# A nanobody against the acidic face of a CsbD-like protein

A glutamate projects from an acid-rich helix of the target, a bacterial CsbD-like domain-containing protein, and the starting nanobody surrounds it with aromatic rings and hydroxyl groups. All structures and effects on binding described here are a prediction model's plausible estimates, and none has been measured.

Target sequence: MNWDRIEGNWKQFRGKVRERWGRLTDDDLDVINGNRQQLAGKLQENYGIAKDAADDEIEEFCRDIRDVQVNPKM

Starting nanobody: QVQLVESGGGMVQPGGSLRLSCAASGFTFSETSMSWVRRAPGKGPEWVSTIYKSGNYTYYADSVKGRFTISRDNAKNTLYLQMNSLKPEDTALYYCARGSFFLLGGGLFAYWGQGTQVTVSS

Computed backbone of the complex, before any changes:
Amino acid sequence: MNWDRIEGNWKQFRGKVRERWGRLTDDDLDVINGNRQQLAGKLQENYGIAKDAADDEIEEFCRDIRDVQVNPKM
Amino acid sequence: QVQLVESGGGMVQPGGSLRLSCAASGFTFSETSMSWVRRAPGKGPEWVSTIYKSGNYTYYADSVKGRFTISRDNAKNTLYLQMNSLKPEDTALYYCARGSFFLLGGGLFAYWGQGTQVTVSS
Repeated sequence: MNWDRIEGNWKQFRGKVRERWGRLTDDDLDVINGNRQQLAGKLQENYGIAKDAADDEIEEFCRDIRDVQVNPKM
Repeated sequence: QVQLVESGGGMVQPGGSLRLSCAASGFTFSETSMSWVRRAPGKGPEWVSTIYKSGNYTYYADSVKGRFTISRDNAKNTLYLQMNSLKPEDTALYYCARGSFFLLGGGLFAYWGQGTQVTVSS
């Protein structure tokens, strides 16, 4: 999954983002609104990590979502 | 299939040192953030440290900062934890885990090894 597809379908993916990063609030998710840089900023703020670490988090999230979509049953 | 195999645990006196290793297979290790997590007797899992794939970014729980050092060797698909100045409260089963901070915050796809026991006692 690439981020462009997540951004264009943010309503479908915001729940998965919240599940992945439990410190993000509904207000945070509204600010993010599918913007990758906004998500990176919220991760830096909420977890106290560097920008490159936040970018790694997002890249790994995109990789993991594809695994979930491939197994739709159960 | 993802496999994580921890080793290097043992018994040591307070002030001692141990080096834990984790052999990883079944995924692209060099593209994956890795963590150490520990479980003390009667307690739930406690995040210890995370190392990101992007260079020198390492993070530690306050309880281990300055004493523990996480490292990785991507050529050998191996994660390490150097533990110095060990204390009785470090006694726990130590797990190698795929993933980062969110592991303790409810990550649903975290993978754990079998663990290696560290016992710090007189």

Numbering runs sequentially along each chain and follows no antibody scheme. The glutamate is target Glu57, and its acidic neighbours include Asp52, Asp56, Glu59 and Glu60. The binder's CDR1 and CDR2 loops lie along this helix, while CDR3 also reaches target Arg20, Tyr47 and Ile49. Each variant is made from the running best, initially the starting nanobody.

## Tyr52Leu

Binder Tyr52, in CDR2, rests against target Ala53 and Glu57 and hydrogen-bonds to the latter. Computationally, the binder carrying Tyr52Leu binds very unfavorably compared with the running best. No reliable bound arrangement emerges. Leucine lacks both the flat ring and the hydroxyl, and either loss could be responsible.

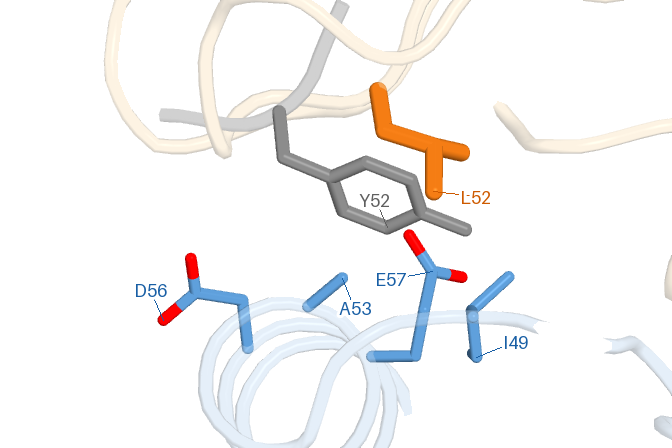
Tyr52Leu, with the old side chain gray, the new one orange, and target Ile49, Ala53, Asp56 and Glu57 blue. Only one of the repeated predictions is pictured each time, with dashes for its possible hydrogen bonds; the text follows the consensus of the predictions, so the two can differ.

## Tyr59Phe and Leu108Trp

Binder Tyr59, in CDR2, lies against target Ile49 and hydrogen-bonds to the Ala50 backbone, while Leu108, in CDR3, has no consistent partner. Carrying Tyr59Phe and Leu108Trp, the binder forms a predicted interaction far weaker than that of the running best. The complex cannot be modelled with confidence, and this pair alone cannot distinguish the missing hydroxyl from the added bulk.

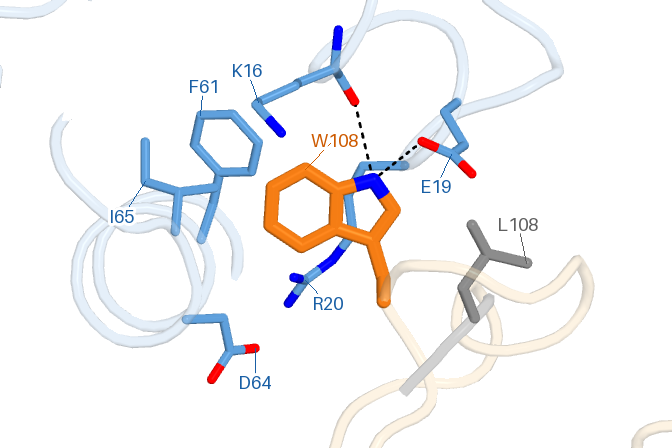
Leu108Trp near target Glu19, Arg20, Phe61 and Ile65.

## Asn56Gly and Tyr57Ala

In CDR2, Asn56 makes no lasting contact, whereas Tyr57 covers target Ala50 and Asp52 and hydrogen-bonds to that aspartate. Modelled on the target, Asn56Gly with Tyr57Ala is a probable wash, and neither is kept. The smaller residues make no steady contact, which suggests that the tyrosine's interactions are dispensable, unless the glycine offsets their loss.

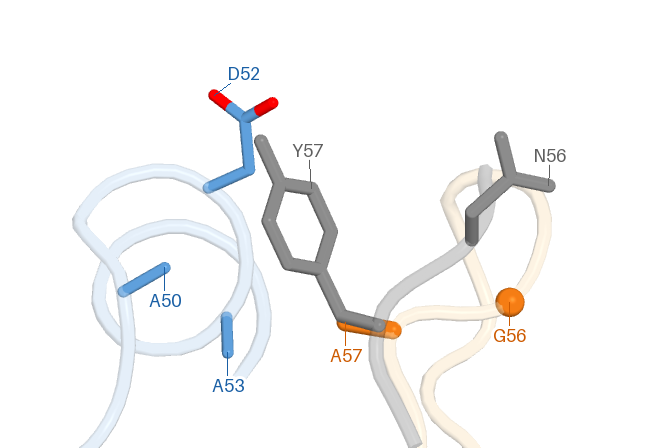
Asn56Gly and Tyr57Ala beside target Ala50, Asp52 and Ala53.

## Tyr52Lys

Tyr52Lys puts a positive charge in place of the binder ring that meets target Ala53 and Glu57. Predicted binding goes down. The lysine lies along target Asp56 and forms salt bridges with Asp56, Glu57 and Glu60, and binder Glu31 no longer sits near the like charge of target Glu59. However, binder Tyr59 loses its backbone hydrogen bond and binder Phe102 leaves target Arg20. Charge pairing apparently cannot repay the loss of the tyrosine's fit.

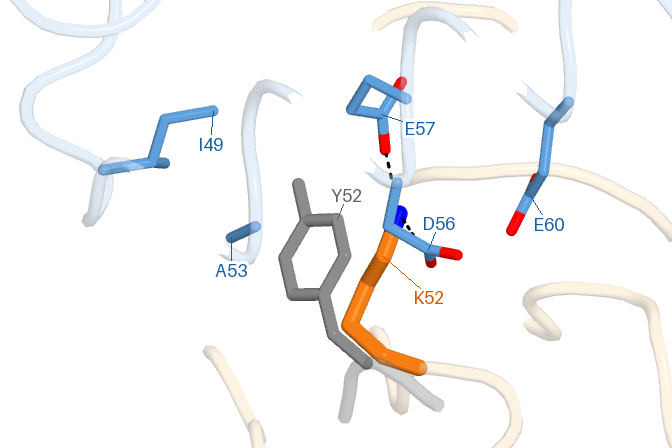
Tyr52Lys among target Asp56, Glu57 and Glu60.

## Tyr52Arg

Tyr52Arg replaces the same tyrosine, and its hydrogen bond to target Glu57, with a longer cationic side chain. The variant is predicted to be strongly affinity-lowering. It yields no dependable complex, so contacts cannot explain why arginine fares worse than lysine.

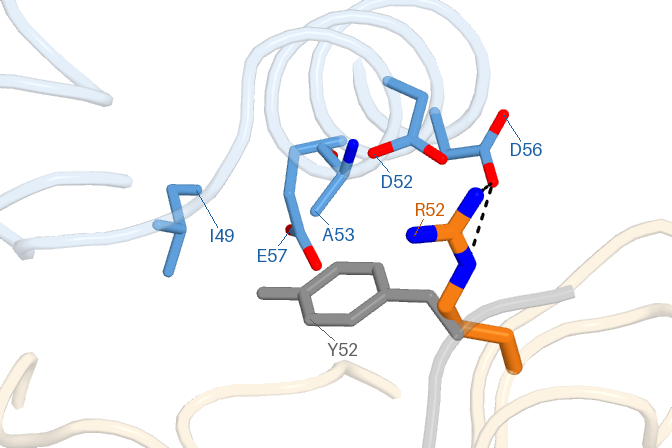
Tyr52Arg with target Asp52, Ala53, Asp56 and Glu57.

## Tyr57Leu

Tyr57Leu removes the binder ring lying over target Ala50 and Asp52, along with its hydrogen bond. Computationally, this binder binds comparably to the running best, which stays in place. Leucine settles against target Asp52 and Ala53. The lost bond may be worth little because water can satisfy the aspartate equally well.

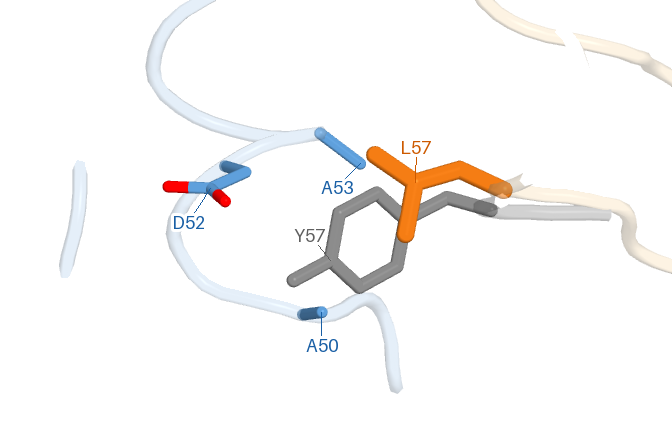
Tyr57Leu next to target Ala50, Asp52 and Ala53.

## Gly106Tyr

Binder Gly106, in CDR3, only grazes target Glu19. Carrying Gly106Tyr, the binder forms a modelled interaction that matches that of the running best, and the mutation is set aside. The new ring leans on target Arg20, but any benefit may be offset by the cost of accommodating it in the loop.

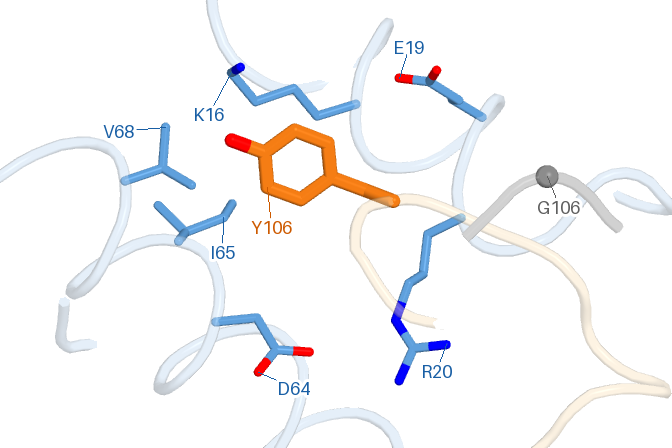
Gly106Tyr, with the old binder laid onto the new pose, near target Glu19, Arg20 and Asp64.

## Ser100Thr

Binder Ser100, in CDR3, hydrogen-bonds to target Glu57, and Ser100Thr adds a methyl group beside its hydroxyl. On the modelled target, this is a probable impairment. Threonine keeps the bond and presses against the glutamate, but binder Phe101 loses target Ile49 and binder Phe102 loses target Arg20. The branch probably shifts the loop, at a cost that separating binder Glu31 from target Glu59 does not recover.

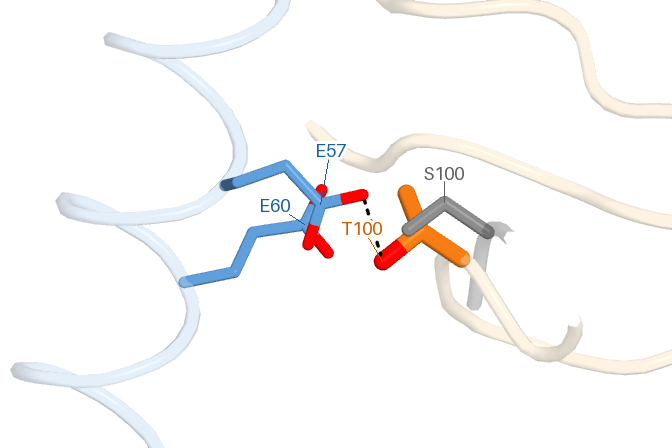
Ser100Thr facing target Glu57 and Glu60.

## Tyr59Phe

Alone, Tyr59Phe keeps the binder ring that meets target Ile49 and deletes only the hydroxyl bonded to the Ala50 backbone. Computed binding goes down sharply, and the nanobody finds no convincing placement. That hydrogen bond therefore appears to be an anchor, perhaps because a backbone partner fixes position more precisely than a mobile side chain. This mutation would suffice to explain the earlier result with Leu108Trp.

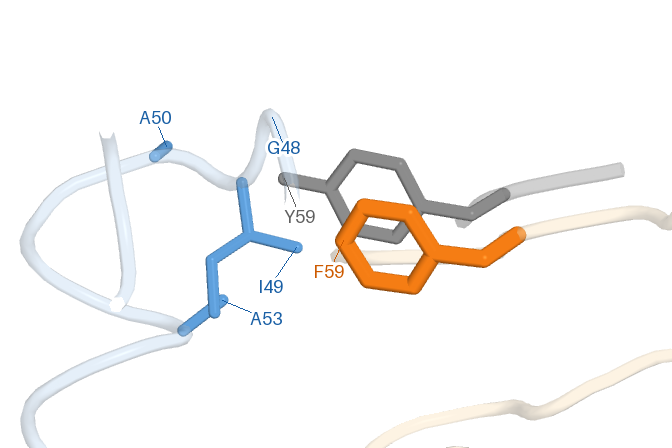
Tyr59Phe beside target Gly48, Ile49 and Ala50.

## Tyr57Phe

Tyr57Phe makes the same deletion in the binder tyrosine that hydrogen-bonds to target Asp52. The variant is predicted to be affinity-preserving and is not carried forward. The ring still covers target Ala50 and Asp52, although binder Phe102 loses target Arg20. Chemically identical hydroxyls, two residues apart, thus seem to differ greatly in value.

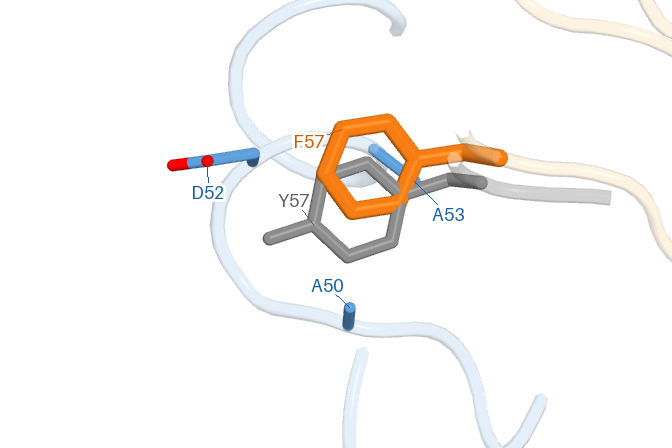
Tyr57Phe with target Ala50, Asp52 and Ala53.

## Phe102Ala and Gly105Glu

In CDR3, Phe102 lies against target Arg20 and Glu57, while Gly105 has no regular partner. Computationally, the binder carrying Phe102Ala and Gly105Glu binds favorably compared with the running best, and it takes over that role. Binder Glu105 forms a salt bridge with target Arg23, binder Ala102 meets target Tyr47, and binder Leu103 now rests on target Arg20. The gain may come from the charge pair, the repacked loop or both, since neither mutation is tested alone.

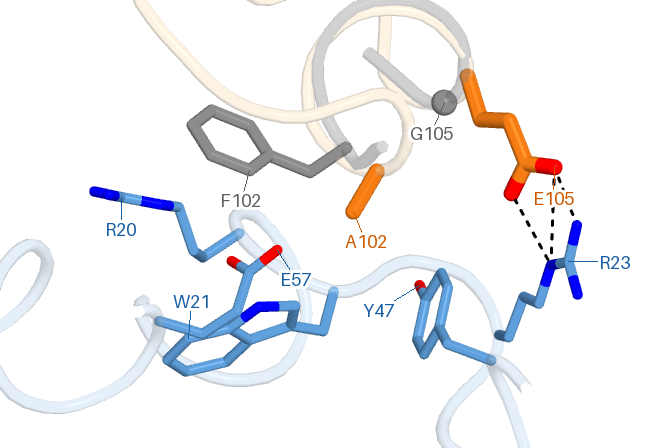
Phe102Ala and Gly105Glu among target Arg20, Arg23, Tyr47 and Glu57.

## Tyr59Val and Phe101Tyr

Binder Tyr59 engages target Ile49 and the Ala50 backbone, and Phe101, in CDR3, sits against target Tyr47 and Ile49. Carrying Tyr59Val and Phe101Tyr, the binder is expected to interact more weakly than the running best. The valine makes no steady contact, while the new tyrosine keeps target Tyr47, loses Ile49 and hydrogen-bonds to Arg23. Losing binder Tyr59 is a likely cause, though the two effects are not separated.

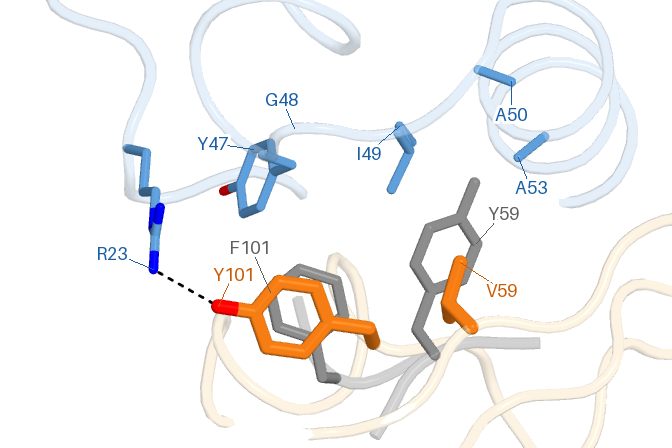
Tyr59Val and Phe101Tyr near target Arg23, Tyr47, Ile49 and Ala50.

## Ser33Ala

Binder Ser33, in CDR1, hydrogen-bonds to target Glu60 through both backbone and side chain. Modelled on the target, Ser33Ala is a probable improvement and becomes the running best. The backbone bond survives, and binder Lys53 gains a salt bridge with target Asp56 as binder Ser54 loses its backbone bond to that residue. Removing the hydroxyl may let the neighbouring loop settle into better charge pairing.

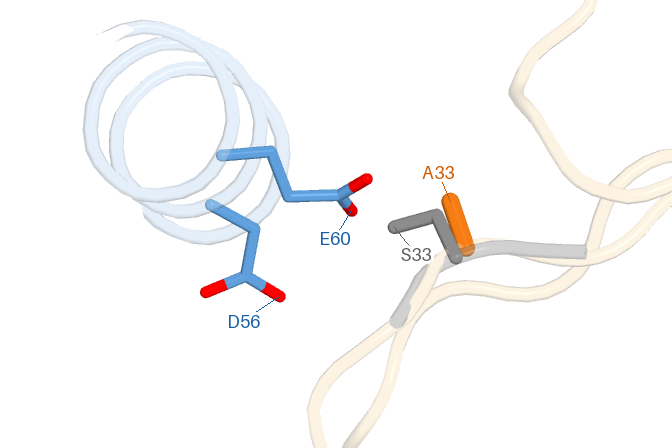
Ser33Ala opposite target Asp56 and Glu60.

## Lys53Asp and Ala102Gly

Binder Lys53, in CDR2, now bridges target Asp56 and Glu59, and binder Ala102 touches target Tyr47. With Lys53Asp and Ala102Gly, predicted binding falls steeply, leaving no trustworthy model of the complex. Repulsion between the new carboxylate and the acidic helix is the likeliest reason, although the glycine may also loosen CDR3.

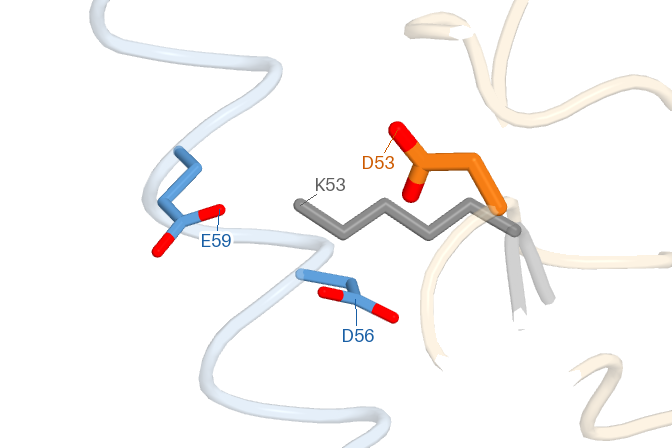
Lys53Asp facing target Asp56 and Glu59.

## Tyr52Val

In the running best, binder Tyr52 contacts target Ala53, Asp56 and Glu57 and retains its hydrogen bond. Variant Tyr52Val is computed to be strongly affinity-lowering, with no well-defined binding mode. A short, branched side chain presumably cannot span this stretch of helix, and it offers the glutamate no hydrogen bond.

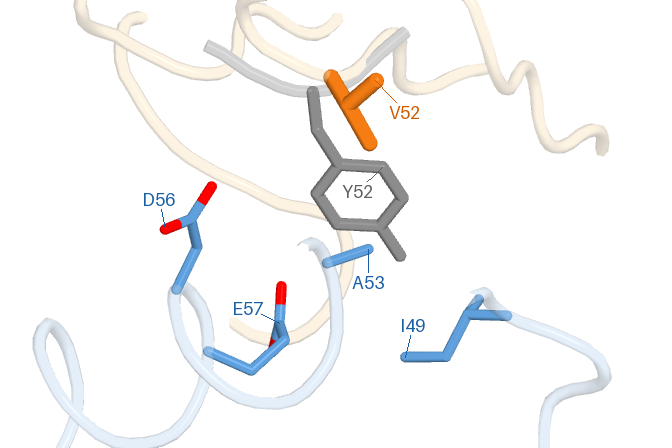
Tyr52Val with target Ile49, Ala53, Asp56 and Glu57.

## Gly106Ser

Binder Gly106 has no persistent target contact in the running best. Computationally, the binder carrying Gly106Ser binds more favorably, and the mutation is kept. Serine only brushes target Glu19 and Arg20, so direct contacts do not explain the gain. Reduced loop flexibility is one possibility.

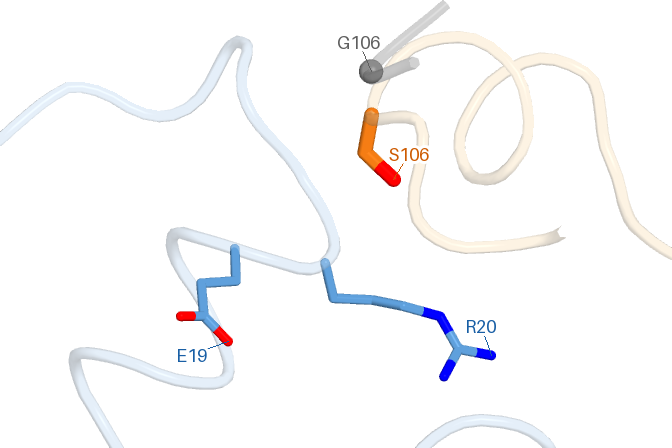
Gly106Ser near target Glu19 and Arg20.

## Ser106Gln

Ser106Gln lengthens the binder side chain that skims target Glu19 and Arg20. Carrying it, the binder forms a predicted interaction that matches that of the running best, so serine stays. Glutamine hydrogen-bonds to the backbone of target Glu19 and Gly22, but ordering and desolvating a long side chain may cancel the benefit.

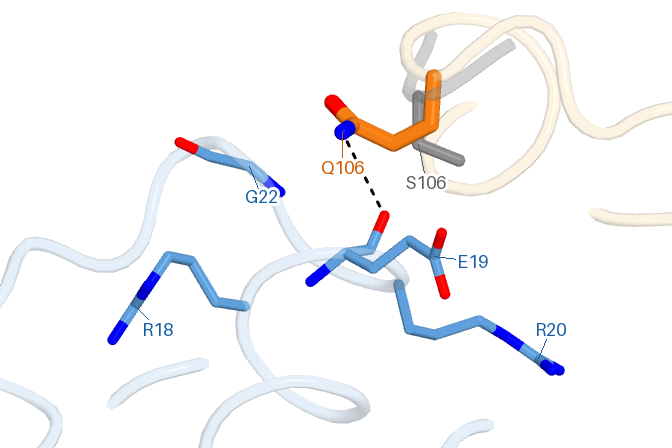
Ser106Gln beside target Arg18, Glu19, Arg20 and Gly22.

## The final design and what the target asks of a binder

The overall best carries Ser33Ala, Phe102Ala, Gly105Glu and Gly106Ser. It is predicted to bind far better than the starting nanobody, and its interface is modelled with confidence.

Final nanobody: QVQLVESGGGMVQPGGSLRLSCAASGFTFSETAMSWVRRAPGKGPEWVSTIYKSGNYTYYADSVKGRFTISRDNAKNTLYLQMNSLKPEDTALYYCARGSFALLESGLFAYWGQGTQVTVSS

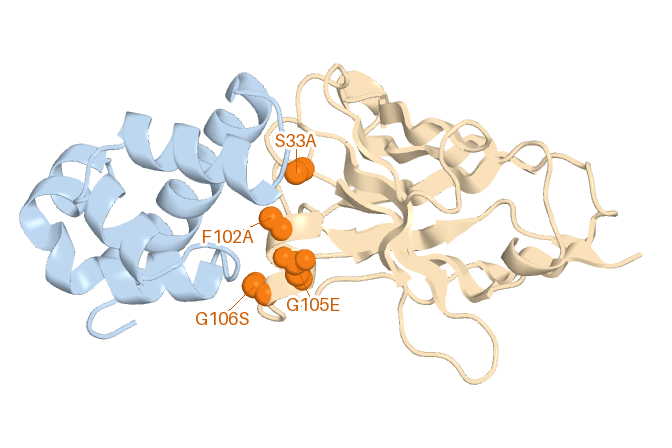
The final complex, with the target pale blue, the binder pale orange and side chains that differ from the start as orange spheres.

The predictions favor an interface built on two binder tyrosines: Tyr52, lying on the acidic helix and bonded to target Glu57, and Tyr59, with its hydroxyl on the target Ala50 backbone. Around them, they favor a positive residue at binder position 53 for target Asp56 and Glu59, alanine over serine at binder position 33, and serine over threonine at 100.

In CDR3, the favored arrangement keeps Phe101 against target Tyr47 and Ile49 and combines a small Ala102 with an acidic Glu105 facing target Arg23. Serine or glutamine suits binder position 106, while position 57 tolerates varied side chains.

The models argue against aliphatic or cationic replacements for binder Tyr52, against removing the hydroxyl of binder Tyr59, and probably against an acid at binder position 53. Even on this acidic surface, extra salt bridges are not predicted to make up for a well-seated tyrosine.